# Substitutions in a nanobody against a bacterial DUF1805 protein

The starting design is a 118-residue nanobody, modelled against a bacterial DUF1805 domain-containing protein. It lays its CDR loops and part of its framework over a largely hydrophobic patch of strands and loops.

Target: MDAGAIQEHLELLQFDLARPLLVMKAPKGILGCGYINVETCNKTGEVCAIVTGVNTFDDMRKAKVVATSNKAVELGIQVGESGQDALNKMR

Starting design: QVKLEESGGGLVQAGGSLRLSCAASGRTSSLSLMGWFRQTPGKERELVAAIFLSLNLTHYADSVKGRFTISRDNAKSTVYLQMNSLKPEDTAVYYCAAPGRRPSEQYWGPGTQVTVSS

Backbone model:
Amino acid sequence: MDAGAIQEHLELLQFDLARPLLVMKAPKGILGCGYINVETCNKTGEVCAIVTGVNTFDDMRKAKVVATSNKAVELGIQVGESGQDALNKMR
Amino acid sequence: QVKLEESGGGLVQAGGSLRLSCAASGRTSSLSLMGWFRQTPGKERELVAAIFLSLNLTHYADSVKGRFTISRDNAKSTVYLQMNSLKPEDTAVYYCAAPGRRPSEQYWGPGTQVTVSS
């Protein structure tokens, strides 16, 4: 268990595939890998930030956000910031 | 431990519909993500659809978007895949799956065959 994940109240979800599905569920939203479509997040009103090219949760923290749901924008999450910056705003 | 079991597969003509069910038993209260995958011989499993149970958030592969719908029955630990407008390329073994506590730990059902004839 990642000690940072415990302190951040993160739930770490993974399907172990050749290209793994990775999701970090925070109190106010999710940091998702490229499998996650922001249009779905917009339909449900969820805070979603998307990173791509990731194989581990550490990769997700370091990768740059490539897409944000409308609610993520309202929290101040920006395309181009790190996944860690996005997670910090979802605390 | 969680046990997953699929049902609803079978043979159907192109353009037809099937509804798959995934019944979960055991410690199901801890499940937060469930997915449907499919696999043809000689290929890697591909994610078809996923549902985040605590968020009621869904995801679909591009190849099935608009044709397939994942849903759940909150009163039962059951997840469904409604498959409409089926095509021969949808022929595969369909598996439901859920992640475990550890990153490498995953629960999988035994699979159900879906065969779409032209």

Numbering is sequential along each chain, with no antibody scheme. Binder Leu33, Phe37, Ala97, Pro99 and Gln106 surround target Phe15, while CDR2 covers target Leu13, Val23, Tyr35 and Ile36. Every structure and outcome here comes from computer prediction, not from experiment. Each mutant is compared with the working design, the best so far.

## Phe52→Tyr and Ser54→Trp

Problem: In CDR2, Phe52 rests on target Leu13, Val23 and Ile36, while Ser54 grazes target Lys25. What happens when both grow?

Solution: The predicted loss is large. No reliable pose emerges, so contacts cannot explain it, and neither substitution can be blamed alone.

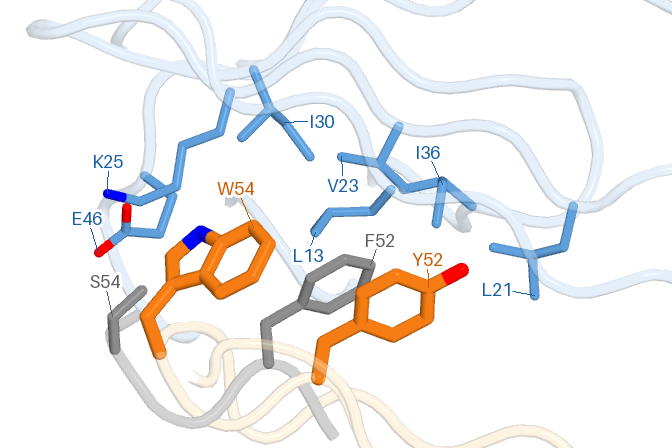
Phe52→Tyr and Ser54→Trp near target Leu13, Val23, Lys25 and Ile36, with old side chains gray, new ones orange and target residues blue. Throughout, dashed lines are the polar contacts of just the one model drawn; some don't hold up in repeat predictions, and the text doesn't count them.

## Leu55→Ile

Problem: Leu55 in CDR2 lies against target Lys25 and Glu46. Does moving its branch point matter?

Solution: The prediction is essentially unchanged, and leucine stays. Ile55 touches only Glu46, suggesting that the Lys25 contact matters little here.

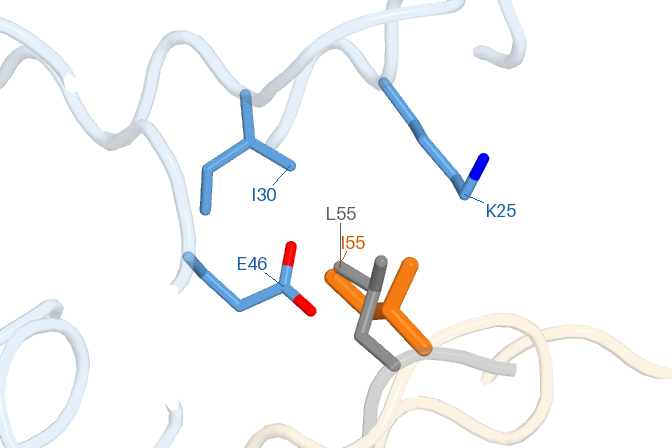
Leu55→Ile beside target Lys25, Ile30 and Glu46.

## Ser32→Arg and Ser104→Gly

Problem: Ser32 in CDR1 hydrogen-bonds to target Glu11, and Ser104 in CDR3 has no steady partner. How do arginine and glycine fare?

Solution: A predicted gain makes this mutant the working design. Arg32 forms a salt bridge with target Glu11, hydrogen-bonds to the Leu12 backbone and leans on Leu13. Gly104 merely brushes target Asp16. Arginine's charge and reach are the likelier cause, though neither substitution is tested alone.

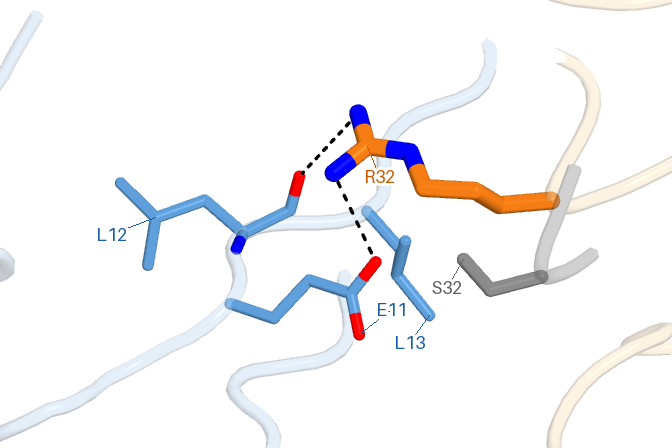
Ser32→Arg beside target Glu11, Leu12 and Leu13.

## Phe52→Tyr

Problem: Binder Phe52 now contacts target Leu13, Leu21, Val23 and Ile36. What does adding a hydroxyl do?

Solution: It brings a predicted loss. Tyr52 keeps only Val23 and Ile36, perhaps because accommodating the hydroxyl displaces the ring in this pose.

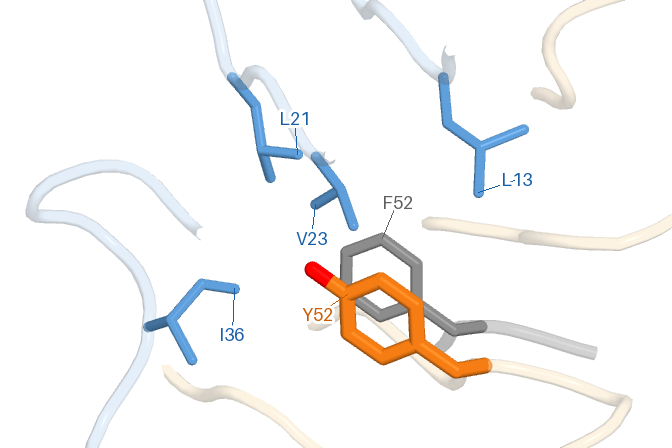
Phe52→Tyr among target Leu13, Leu21, Val23 and Ile36.

## Leu33→Tyr and Ala98→Val

Problem: Leu33 in CDR1 sits on target Phe15, which Ala98 in CDR3 hardly reaches. What follows from enlarging both?

Solution: The mutant shows a predicted loss. Tyr33 adds target Leu13 and Val98 remains peripheral, while binder Leu47 and Phe52 lose target Leu17 and Leu21, respectively. The added bulk may disturb neighbouring packing.

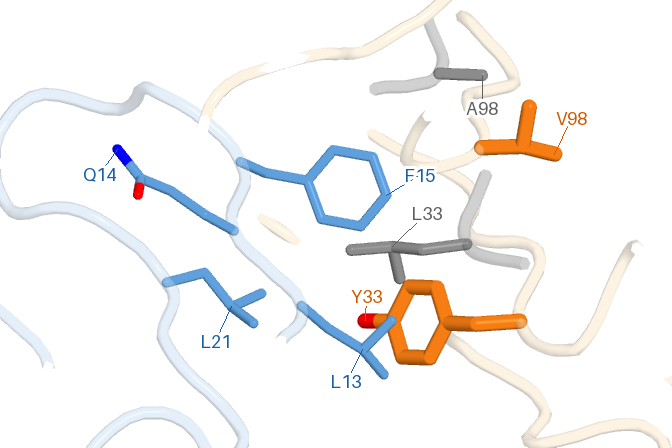
Leu33→Tyr and Ala98→Val near target Leu13, Gln14, Phe15 and Leu21.

## Ser54→Trp

Problem: Binder Ser54 skims target Glu11 and Lys25. How does a large indole ring compare?

Solution: The prediction holds level, so serine remains. Trp54 meets target Leu13 and Lys25, but the binder's contacts with target Leu17 and Leu21 slip, possibly cancelling the benefit.

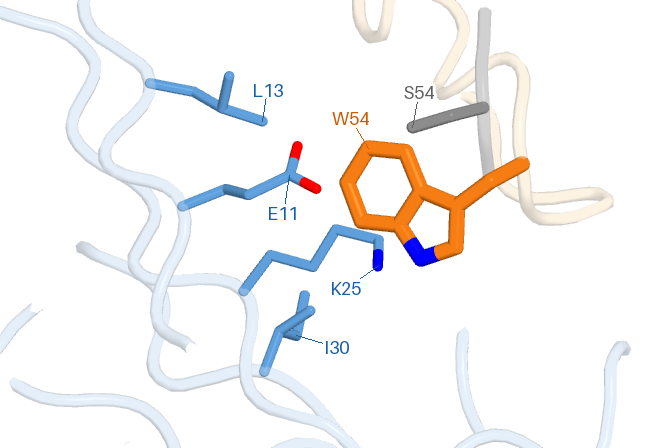
Ser54→Trp near target Glu11, Leu13, Lys25 and Ile30.

## Phe52→Ala

Problem: Binder Phe52 spans target Leu13, Leu21, Val23 and Ile36. What if its ring is removed?

Solution: The result is a predicted loss. Ala52 scarcely reaches Leu13, and although binder Leu33 picks up Leu21, the hydrophobic patch is probably left poorly covered.

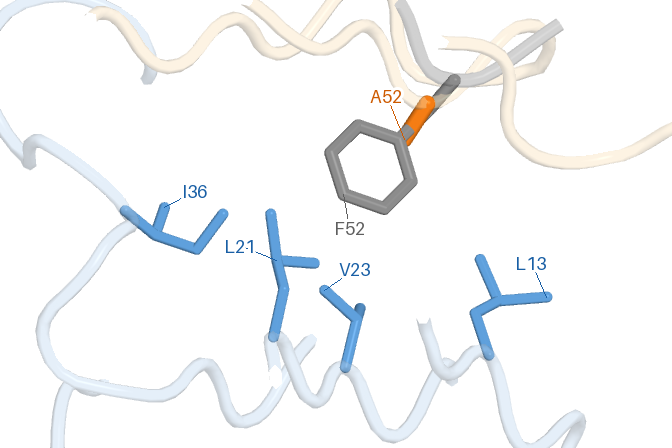
Phe52→Ala among target Leu13, Leu21, Val23 and Ile36.

## Gly35→Ala and Leu57→Ile

Problem: Gly35 in CDR1 grazes target Phe15, and Leu57 in CDR2 rests on the helix residues Thr40 and Cys41 of the target. How do these modest changes fare?

Solution: Together they give a predicted loss. Ala35 presses on target Phe15, while Ile57 leaves the helix for target Glu46. Either crowding at Phe15 or the lost helix contact could be responsible.

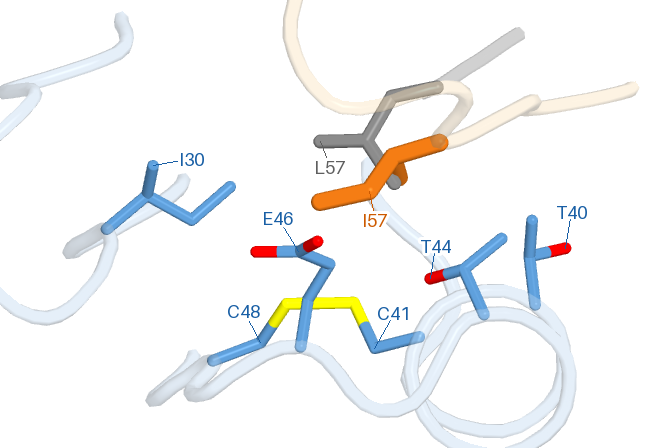
Leu57→Ile near target Thr40, Cys41, Thr44 and Glu46.

## Met34→Val and Leu55→Ile

Problem: Met34 in CDR1 has only a glancing contact with target Phe15, and binder Leu55 now touches target Lys25 and Ile30. What do two β-branched residues do?

Solution: They yield a predicted gain and are carried forward. Val34 stays marginal and Ile55 keeps only Lys25, so contacts offer no explanation. Leu55→Ile was neutral earlier, which hints at position 34, but the background has changed.

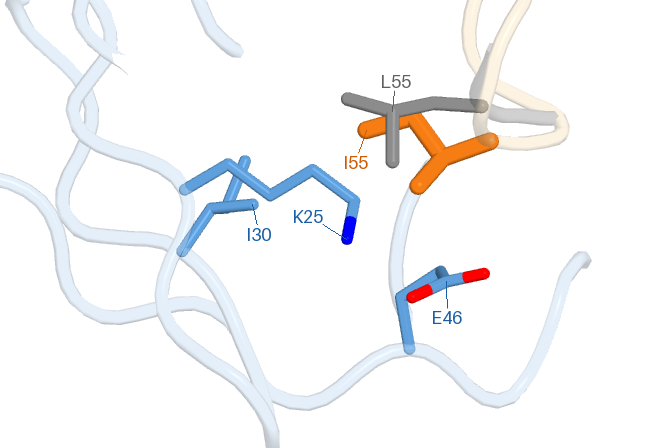
Leu55→Ile beside target Lys25, Ile30 and Glu46.

## Pro99→Leu

Problem: Pro99 in CDR3 lies on target Phe15. Is leucine better or worse there?

Solution: A loss is predicted. Leu99 spreads across target Leu13, Gln14 and Phe15, but CDR2 gives up contacts with target Leu21, Lys25 and Thr44. Proline's rigidity may help position the binder.

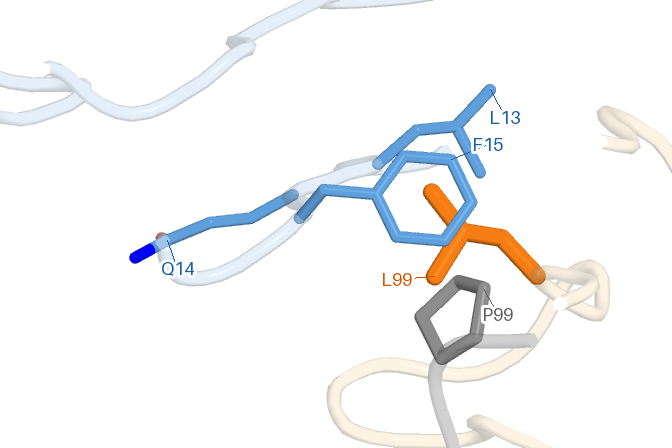
Pro99→Leu along target Leu13, Gln14 and Phe15.

## Leu33→Ala and Ser54→Trp

Problem: Binder Leu33 contacts target Phe15, and Ser54 lightly touches target Glu11 and Lys25. What if one shrinks while the other grows?

Solution: This pair earns a predicted gain and joins the working design. The pose shifts: Ala33 retains target Phe15, Trp54 covers target Glu11, Leu13, Val23 and Lys25, and binder Ala50 reaches target Leu17. Tryptophan alone was neutral earlier, so the smaller residue 33 may let it settle.

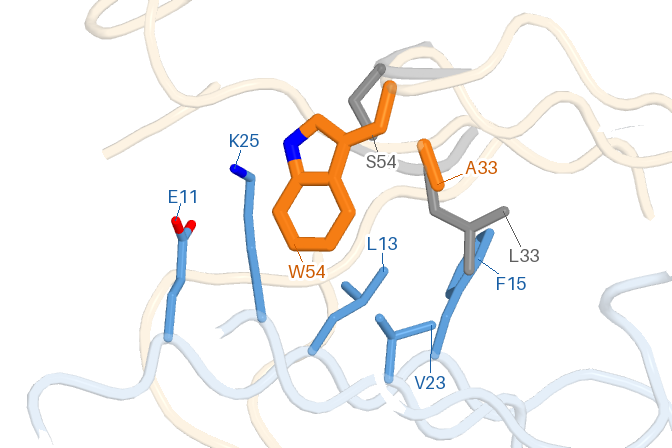
Ser54→Trp and Leu33→Ala near target Glu11, Leu13, Phe15, Val23 and Lys25, with the old binder laid onto the new pose.

## Gly35→Ser and Pro103→Phe

Problem: Binder Gly35 borders target Phe15, while Pro103 in CDR3 nestles against target Leu12, Gln14 and Phe57. How are larger residues received?

Solution: A large predicted loss follows, with no dependable pose to inspect. Replacing glycine and proline could alter the backbone, but their effects cannot be separated.

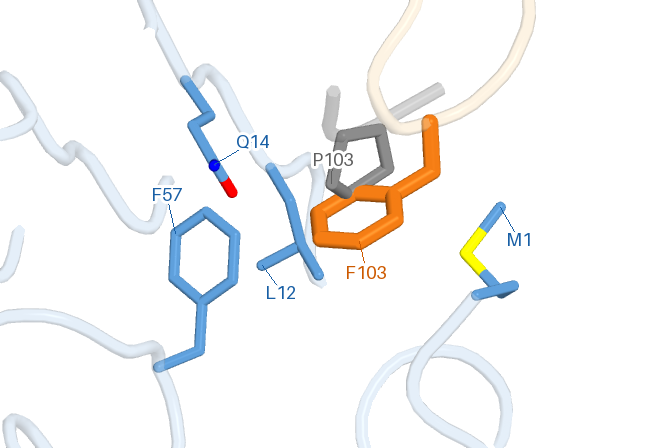
Pro103→Phe near target Met1, Leu12, Gln14 and Phe57.

## Val34→Ala

Problem: Binder Val34 makes minimal contact with target Phe15. Does trimming it matter?

Solution: It produces a predicted gain, and alanine is kept. Ala34 is just as marginal, so the effect may arise within the nanobody, perhaps in how CDR1 is seated.

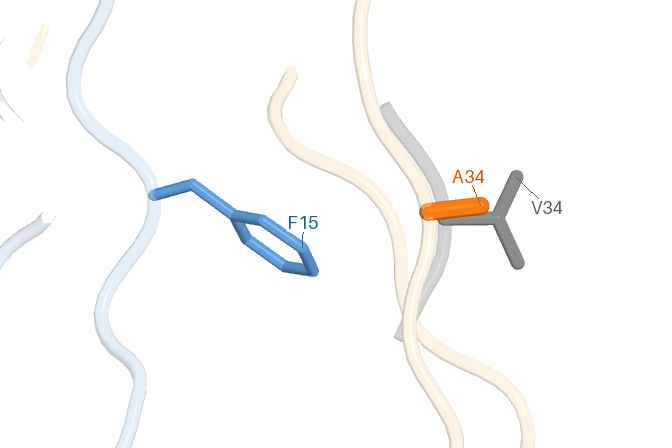
Val34→Ala near target Phe15.

## Ala34→Ser and Glu105→Lys

Problem: Binder Ala34 brushes target Phe15, and Glu105 in CDR3 brushes target Gln14. What do a hydroxyl and a charge reversal bring?

Solution: The outcome is a predicted loss. Ser34 still grazes Phe15 and Lys105 finds no steady partner, changes too small to explain the result.

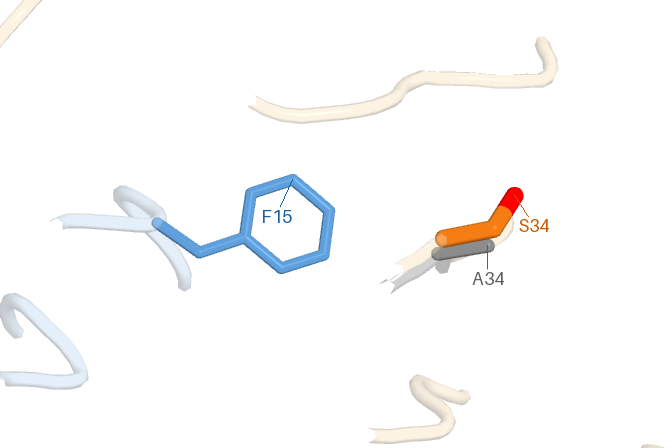
Ala34→Ser near target Phe15.

## Phe52→Tyr

Problem: In the current pose, binder Phe52 touches target Leu13, Val23 and Ile36. How does tyrosine fare in this setting?

Solution: This time there is a predicted gain, and the mutant becomes the working design. Tyr52 holds all three contacts, while binder Trp54 trades target Glu11 for Ile30 and Glu46. The shifted pose may leave room for the hydroxyl.

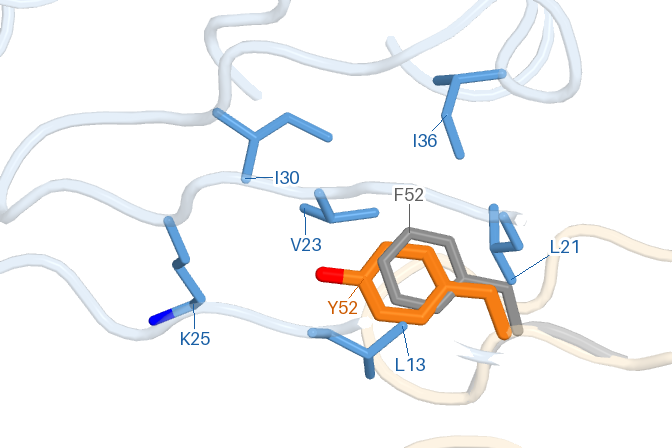
Phe52→Tyr near target Leu13, Val23, Lys25, Ile30 and Ile36.

## Tyr52→Ile and Gly104→Asn

Problem: Binder Tyr52 covers target Leu13, Val23 and Ile36, and the Gly104 backbone hydrogen-bonds to target Gln14. How do isoleucine and asparagine compare?

Solution: They register a predicted loss. Asn104 also bonds to Gln14, but Ile52 touches only target Leu13 and Leu21, and binder Trp54 leaves target Ile30 and Glu46. Losing the ring is a plausible cause, though asparagine may contribute.

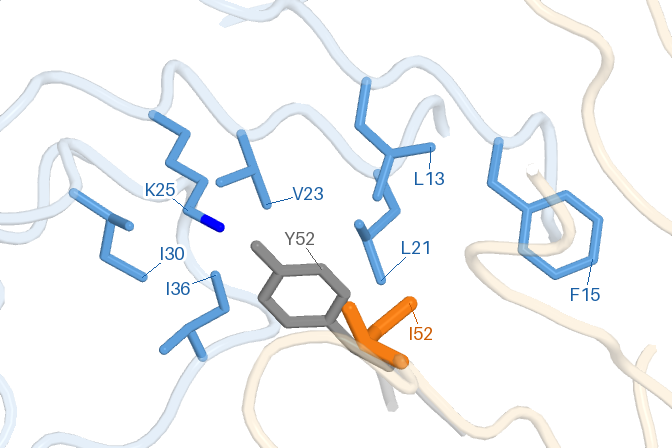
Tyr52→Ile among target Leu13, Leu21, Val23 and Ile36.

## The final design

The best design carries Ser32→Arg, Leu33→Ala, Met34→Ala, Phe52→Tyr, Ser54→Trp, Leu55→Ile and Ser104→Gly. It shows a large predicted gain over the start, with a confidently modelled interface.

Final design: QVKLEESGGGLVQAGGSLRLSCAASGRTSSLRAAGWFRQTPGKERELVAAIYLWINLTHYADSVKGRFTISRDNAKSTVYLQMNSLKPEDTAVYYCAAPGRRPGEQYWGPGTQVTVSS

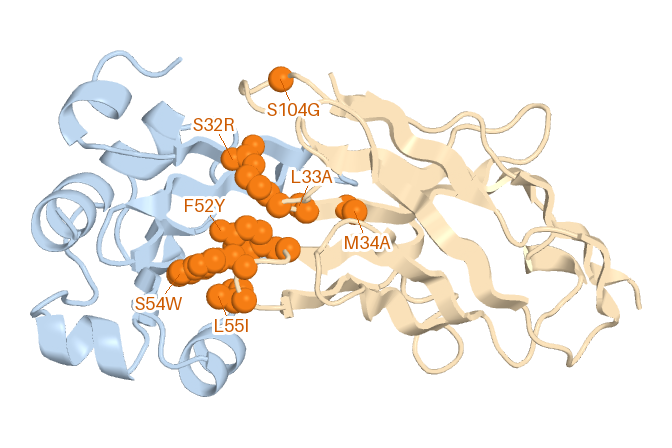
The whole final complex, with the target pale blue, the binder pale orange and side chains that differ from the start as orange spheres.

## What this target wants

The predictions favor hydrophobic coverage with polar anchors at its edges. An aromatic ring at binder position 52 covers target Leu13, Val23 and Ile36, and Trp54 extends the packing to target Lys25, Ile30 and Glu46. Both Tyr52 and Trp54 depend on context: together they fail in the starting design, yet both belong to the best.

Compact Ala33, Ala97 and Pro99 suit target Phe15, with alanine also favored at binder position 34. Binder Phe37, Leu47 and Ala50 cover target Leu17, while Leu57 and His59 meet target Tyr35. At the edges, binder Arg32 pairs with target Glu11, and Gly104 and Gln106 hydrogen-bond to target Gln14 and the Asp16 backbone, respectively.

The predictions discourage removing the ring at binder position 52 or replacing Pro99 with leucine. Added bulk at binder positions 33, 35, 98 and 103 also warrants caution, although those losses all come from paired substitutions.